Mutational analysis of a minibinder against a Marinoscillum lipocalin-like protein

The target was a lipocalin-like domain-containing protein from Marinoscillum.

Target sequence: MKPTSILIPFILLLISSCSQYDCCVLIDDERSLVGKWQVFEYGYSPGGGYIVEQVPDSPVQILEFKAGGVFSSNYTGLKDFNTYRVLVDSATDGYILSLAEVRTGRKSKETAEYSLVGEGDHLKLYYRYCIEGCHIGIKPLR

Starting binder sequence: GDDDYMIVIYEDKEDGTRYLVEFKDENDDFDAIDQNTGKELSELPEETKEKIKEYVRKVKEEDQ

Here is the predicted structure of the unmutated complex.
Amino acid sequence: MKPTSILIPFILLLISSCSQYDCCVLIDDERSLVGKWQVFEYGYSPGGGYIVEQVPDSPVQILEFKAGGVFSSNYTGLKDFNTYRVLVDSATDGYILSLAEVRTGRKSKETAEYSLVGEGDHLKLYYRYCIEGCHIGIKPLR
Amino acid sequence: GDDDYMIVIYEDKEDGTRYLVEFKDENDDFDAIDQNTGKELSELPEETKEKIKEYVRKVKEEDQ
């Protein structure tokens, strides 16, 4: 028996406030990404260490995820992708963002795959083919 | 492998709706999502599923 009515005045406010905004971005399907995200940093390893650099706010670099797997971006290296999917890696139970450039009537099998990692209200997208690691950091544009 | 999922956009000529479709050459299964609504294959009308299935078959044959 789970009576939620006892704490409705306080818990409704706290639950609504705490579950999504204070701790982390929840990634559990493609709908978790829907919206616009600003790229604010990128990371890479030139050998001997991992370096993180800030992405300038002007011009703003955006990833946009729409319902139905529709993707767009002005970020260098991602500009040509127009579709996305969020997949579960059955070996690790981690989430994978899969981006593709797909044209009507023309099949494609090339994808760019990123491990999705939540950090507070930000996401890090680690490109899966960087042996020593590379990522871009994104945050909600709103 | 060399025969990973293939991805195509199918456009229904009657209403212009676009579907993101994924399939493998070696089997008849496919997955699809309506790009306007986000509805997945299990939520699509059976007529629509048959149109997509036929389109996938045609795409596979054109690759031969």

All structures and outcomes described here were computed predictions, and none was measured by experiment.

1. The first variant, D29E+E40K, altered two binder loop residues, neither of which had a stable contact with the target. It was predicted to bind far more strongly than the starting design and became the incumbent. Glu29 remained unengaged, but Lys40 formed a salt bridge with target Glu30, despite lying near the like charge of target Arg85. Binder Glu43 also paired with target Arg31, although hydrogen bonds to target Gly105 were lost. Better charge complementarity probably explained the gain, but neither mutation was tested alone.

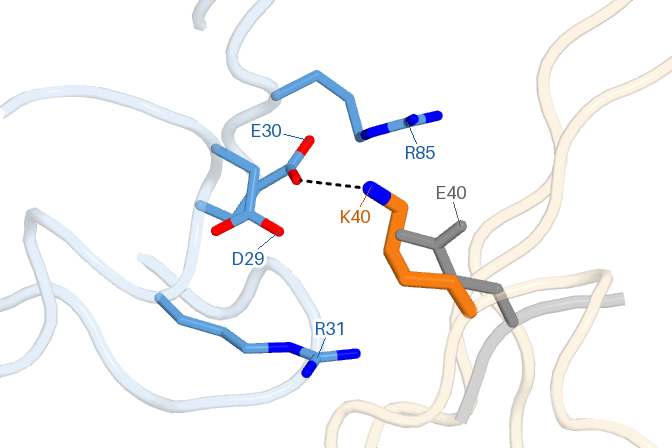
E40K beside target Asp29, Glu30, Arg31 and Arg85, with the old side chain in gray, the new one in orange and target residues in blue. The close-ups each come from a single predicted structure, whose polar contacts are dashed; the text goes by what most predictions agree on, which may be fewer bonds.

2. M6W+V8S changed the binder's first strand, where Met6 had rested against target Lys107 and Lys109, and Val8 against Lys107. The change helped predicted binding and was carried forward. Trp6 lay against Lys107, Ser8 hydrogen-bonded to the backbone of target Arg106, and binder Ile9 recovered its backbone bond with target Gly105. A broad ring against a lysine's aliphatic stem and a small hydroxyl beside the backbone may both have suited this target loop.

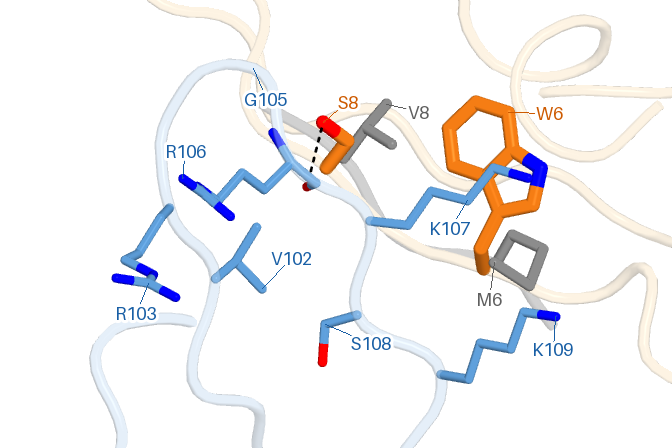
M6W+V8S with target Gly105, Arg106, Lys107, Ser108 and Lys109.

3. In W6M+I7Y, the mutations replaced Trp6, which contacted target Lys107, and Ile7, which touched target Val102 and paired with the backbone of Ser108. Relative to the incumbent, the prediction was far worse. Met6 only grazed Ser108, whereas Tyr7 kept the earlier contacts and reached target Arg85. Loss of the tryptophan packing was a plausible cause, though the bulkier, more polar tyrosine may also have fitted poorly.

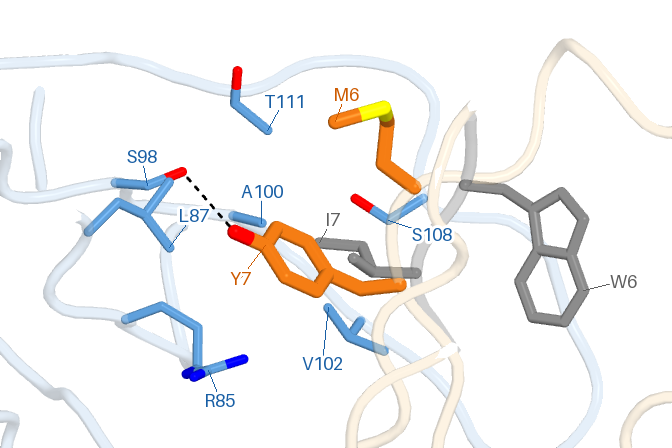
W6M+I7Y with target Arg85, Leu87, Val102 and Ser108.

4. D3E+Q35L affected two binder loops. Asp3 had made a backbone hydrogen bond to target Lys109, while Gln35 had bonded to the backbone of target Gly68 and leaned on Val70. The variant was expected to bind far more weakly than the incumbent. Glu3 had no persistent contact, and Leu35 retained only Val70, since its side chain cannot form hydrogen bonds. Disturbed polar contacts in either loop may have contributed, but the two effects could not be separated.

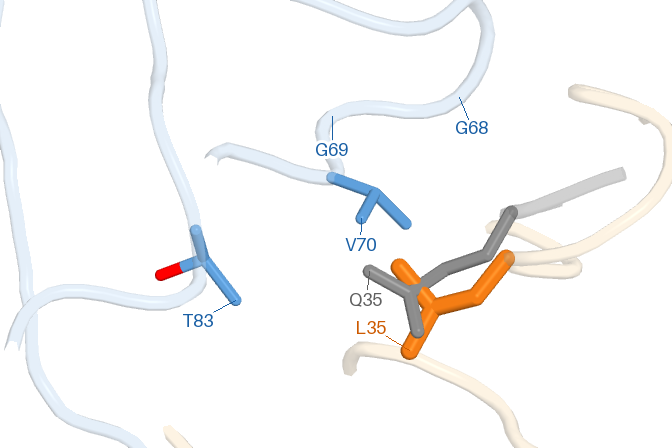
Q35L with target Gly68, Gly69, Val70 and Thr83.

5. I33Y+Q35L combined the same replacement of Gln35 with a mutation of Ile33, which sat on the binder's third strand against target Gly68. The change greatly hurt predicted binding. The variant could not be placed reliably on the target, so its contacts were unknown. Tyrosine may have been too large for so close an approach to the target backbone, although Q35L was equally suspect.

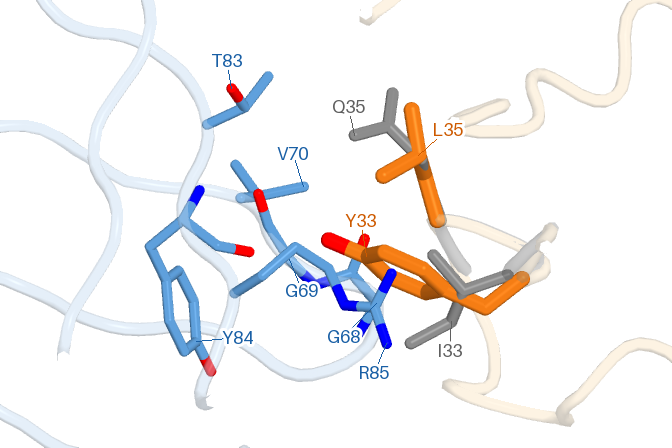
I33Y+Q35L laid onto the incumbent's pose, with target Gly68, Val70, Thr83 and Arg85.

6. I33Q+D34Y replaced Ile33, in contact with target Gly68, and its neighbour Asp34, which only brushed that glycine. Against the incumbent, the computed result was far worse. No dependable binding geometry emerged. Loss of a compact hydrophobic side chain at position 33 was one possible reason, but an effect of Tyr34 could not be excluded.

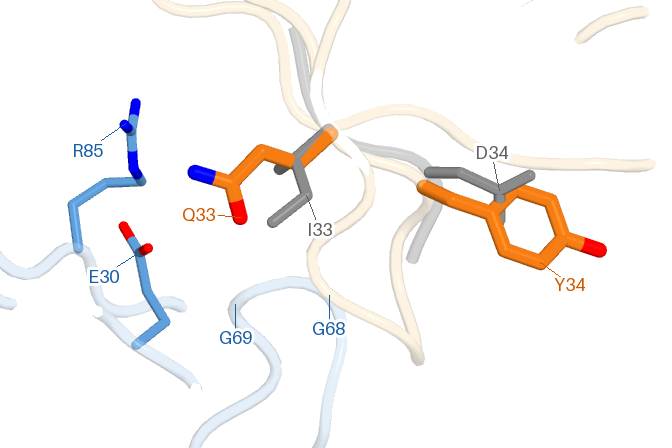
I33Q+D34Y superimposed on the incumbent's pose, with target Glu30, Gly68, Gly69 and Arg85.

7. L20F+K40R altered Leu20, which lay on the binder's second strand against target Thr83 and Arg85, and Lys40, then salt-bridged to target Asp29 and Glu30. This variant was predicted to bind more weakly than the incumbent. Phe20 kept the same partners, Arg40 bridged only to Glu30, and binder Gln35 lost its bond to target Gly68. The larger ring may have shifted the fit, or arginine may have matched the acidic pair less well.

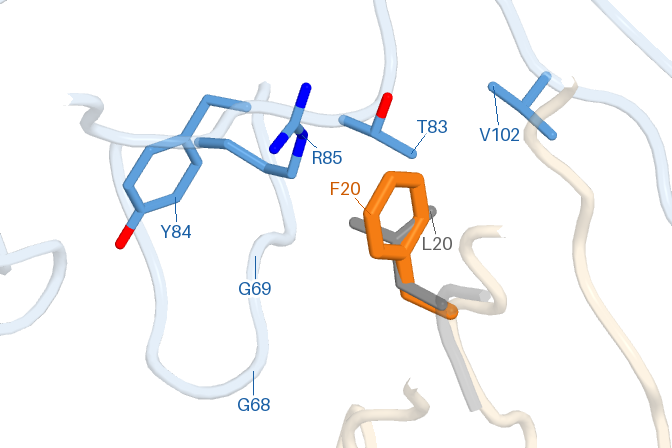
L20F with target Thr83, Tyr84, Arg85 and Val102.

8. Y5Q+D31I replaced binder Tyr5, in marginal contact with target Lys109, and binder Asp31, which formed a salt bridge with target Arg85. The change was roughly neutral for predicted binding and was not retained. Gln5 remained at the fringe of Lys109, and Ile31 scarcely reached Arg85. The Asp31 bridge therefore seemed dispensable, perhaps because charge pairing often gains little once the cost of shedding water is paid.

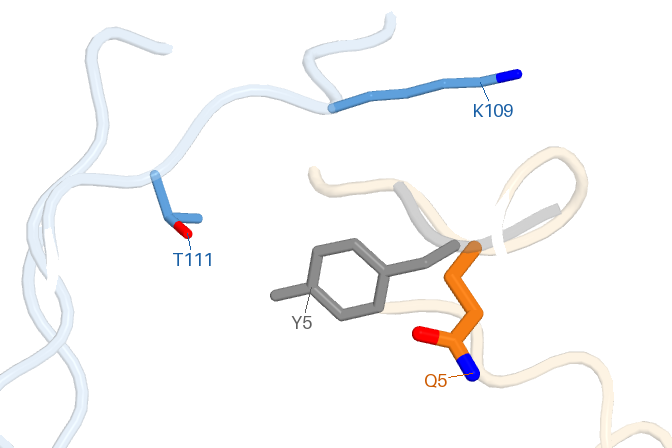
Y5Q with target Lys109 and Thr111.

9. I9H+Q35V altered Ile9, which rested on target Val102 and Thr104 and shared a backbone bond with Gly105, and Gln35, the partner of target Gly68 and Val70. The prediction was far worse than for the incumbent. The modelled placement was too uncertain to assign contacts. A polar imidazole may have served poorly where isoleucine met the target's methyl groups, though Gln35 had again been exchanged for a hydrophobic residue.

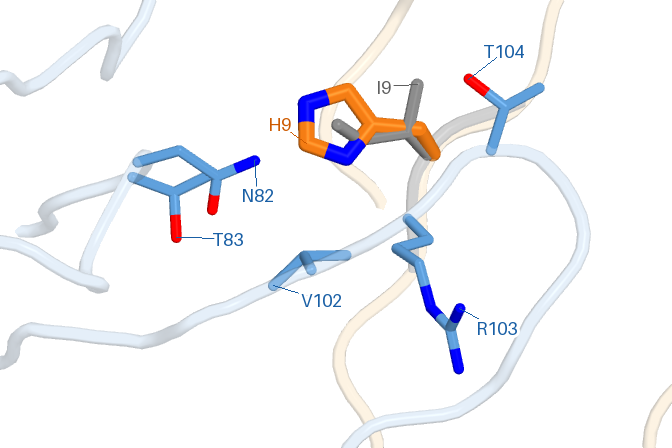
I9H laid onto the incumbent's pose, with target Val102, Arg103 and Thr104.

10. Y5S+I7L changed Tyr5, which skimmed target Lys109, and Ile7, which contacted target Val102 and the backbone of Ser108. The variant was predicted to bind more strongly and became the incumbent. Leu7 preserved both interactions and added packing against target Arg85, while Ser5 made only glancing contacts. Binder Asp3 gained a salt bridge to Arg85, albeit near the like charge of target Glu113, and binder Ile9 gained a backbone bond to target Arg103. Leucine's shape, the smaller residue at position 5, or both may have seated the strand better. Binder Gln35 lost its bond to target Gly68, and Lys40 its bridge to target Asp29, suggesting that neither interaction was essential.

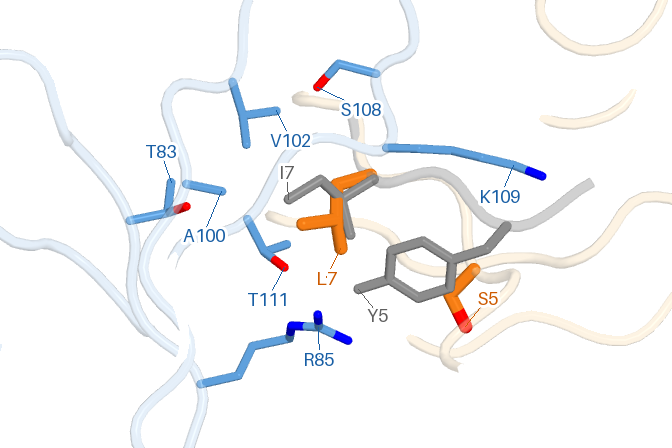
Y5S+I7L with target Arg85, Val102, Ser108 and Lys109.

11. W6N+S8E replaced Trp6, now spread across target Lys107, Ser108 and Lys109, and Ser8, which bonded to the backbone of target Arg106. The change sharply reduced predicted binding. Asn6 held no stable contact, and Glu8 lay against Arg106 and Lys107 without forming a salt bridge. The newly gained bonds of binder Asp3 and Ile9 also disappeared. An acid beside basic residues apparently could not compensate for the missing ring and hydroxyl.

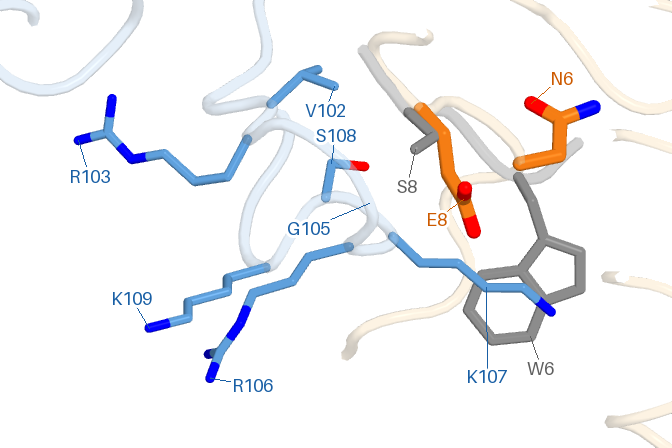
W6N+S8E with target Arg106, Lys107, Ser108 and Lys109.

12. S5P+L20V altered Ser5, which lightly touched target Arg85, Ser108 and Lys109, and Leu20, which sat against target Thr83 and Val102. Compared with the incumbent, modelled binding was far worse. Val20 hardly reached Thr83, and Pro5 stayed peripheral. Binder Asp4 gained contacts with target Lys109 and Thr111, but binder Asp3 and Leu7 both lost Arg85. Valine was probably too short, and proline may have redirected the amino-terminal loop.

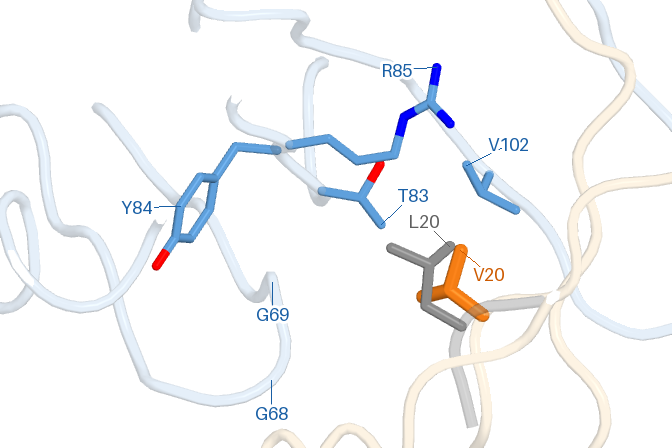
L20V with target Thr83, Arg85 and Val102.

13. K49R+Y55F lay in the binder's helix, where Lys49 had no lasting target contact and Tyr55 both touched target Gly105 and hydrogen-bonded to its backbone. The variant was expected to bind about as strongly as the incumbent, which was kept. Arg49 remained unengaged, and Phe55 preserved the packing without the hydrogen bond. Binder Ile9 lost its bond to target Arg103. The tyrosine hydroxyl thus appeared to contribute little.

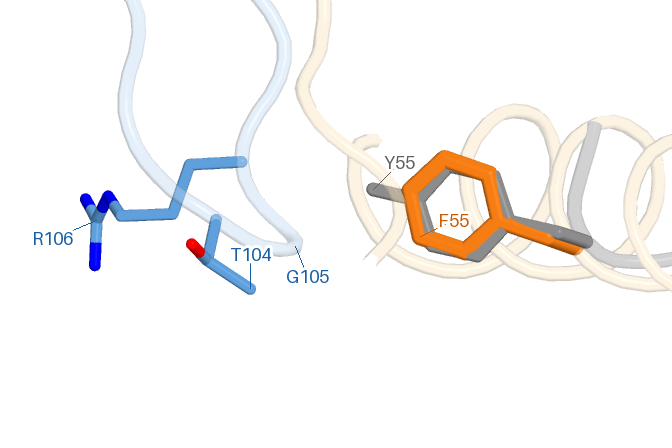
Y55F with target Thr104, Gly105 and Arg106.

14. S8A+Y55D removed the serine hydroxyl that bonded to target Arg106 and the aromatic side chain that met target Gly105. The change severely hurt predicted binding. Ala8 only grazed target Val102 and Arg106, Asp55 made no consistent contact, and binder Asp3 lost its bridge to target Arg85. Since phenylalanine had been tolerated at position 55, loss of the ring was a likely factor, possibly compounded by loss of the Ser8 bond.

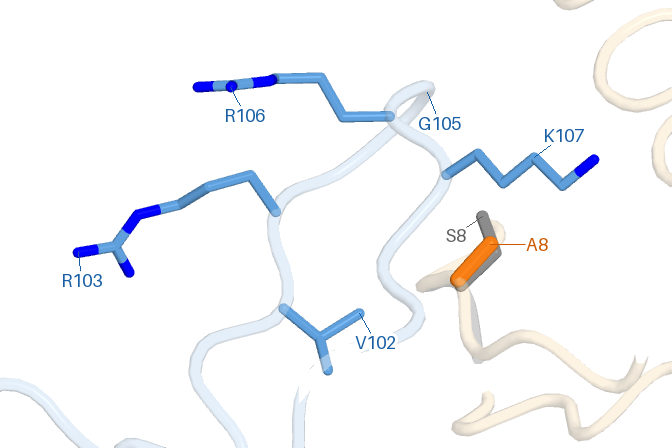
S8A with target Val102, Gly105 and Arg106.

15. W6N+G38H replaced Trp6, which covered target Lys107 through Lys109, and Gly38, a binder loop residue just within reach of target Ala67 and Gly68. The computed outcome was far worse than the incumbent's. No reliable complex was obtained from which to read contacts. The result was consistent with a need for packing at position 6, although histidine may also have crowded or strained the loop at position 38.

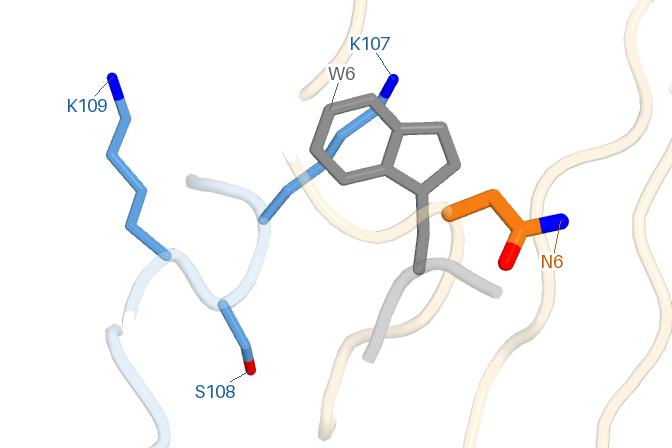
W6N superimposed on the incumbent's pose, with target Lys107, Ser108 and Lys109.

16. L7V+I33T changed Leu7, which contacted target Arg85, Val102 and the backbone of Ser108, and Ile33, which rested on target Gly68. This variant was predicted to bind more weakly than the incumbent. Both new residues kept those partners, and Val7 added packing against Ser108. However, binder Trp6 lost Ser108 and binder Asp3 lost Arg85. The shorter valine may have shifted the strand, or threonine may have offered a poorer nonpolar surface.

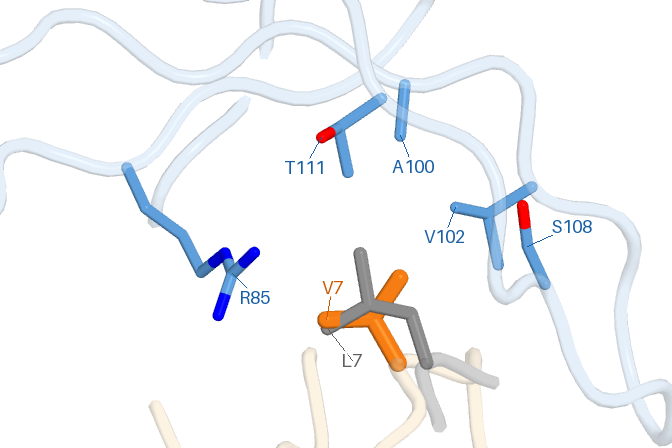
L7V with target Arg85, Ala100, Val102 and Ser108.

The best design overall was variant 10, which had accumulated D29E+E40K, M6W+V8S and Y5S+I7L. It was predicted to bind far more strongly than the starting design, with a confidently modelled interface.

Final binder sequence: GDDDSWLSIYEDKEDGTRYLVEFKDENDEFDAIDQNTGKKLSELPEETKEKIKEYVRKVKEEDQ

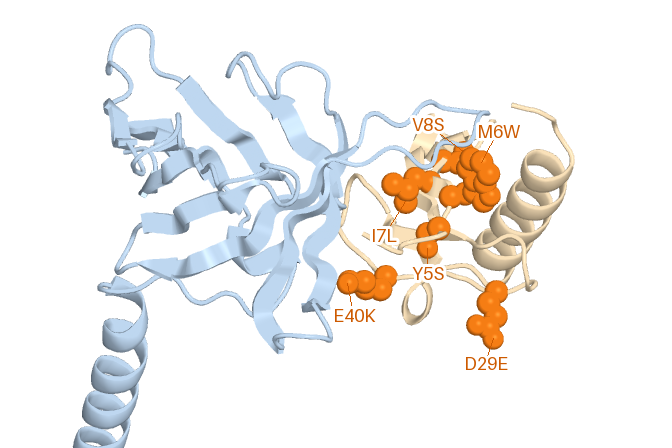
The whole final complex, with the target in pale blue, the binder in pale orange and side chains that differ from the start as orange spheres.

Taken together, the predictions favored a binder whose first strand ran along the target loop from Val102 to Lys109, held by backbone hydrogen bonds from positions 7 and 9. Because mutations came in pairs, individual preferences remained inferences. The favored strand carried a large aromatic at position 6 against target Lys107 through Lys109, leucine at 7 against target Arg85 and Val102, a small hydrogen-bond donor at 8, and an aliphatic residue at 9 against target Val102 and Thr104.

Around that strand, the predictions favored leucine at binder position 20, isoleucine at 33, glutamine at 35 and an aromatic ring at 55, with lysine at 40 facing target Glu30 and acidic residues at 3 and 22 beside target Arg85. The binder's Asp31 charge and Tyr55 hydroxyl appeared expendable. The predictions argued against losing the rings at 6 and 55, resizing the aliphatic residues at 7 and 20, replacing the hydroxyl at 8, introducing polar side chains at 9 or 33, and making position 35 hydrophobic.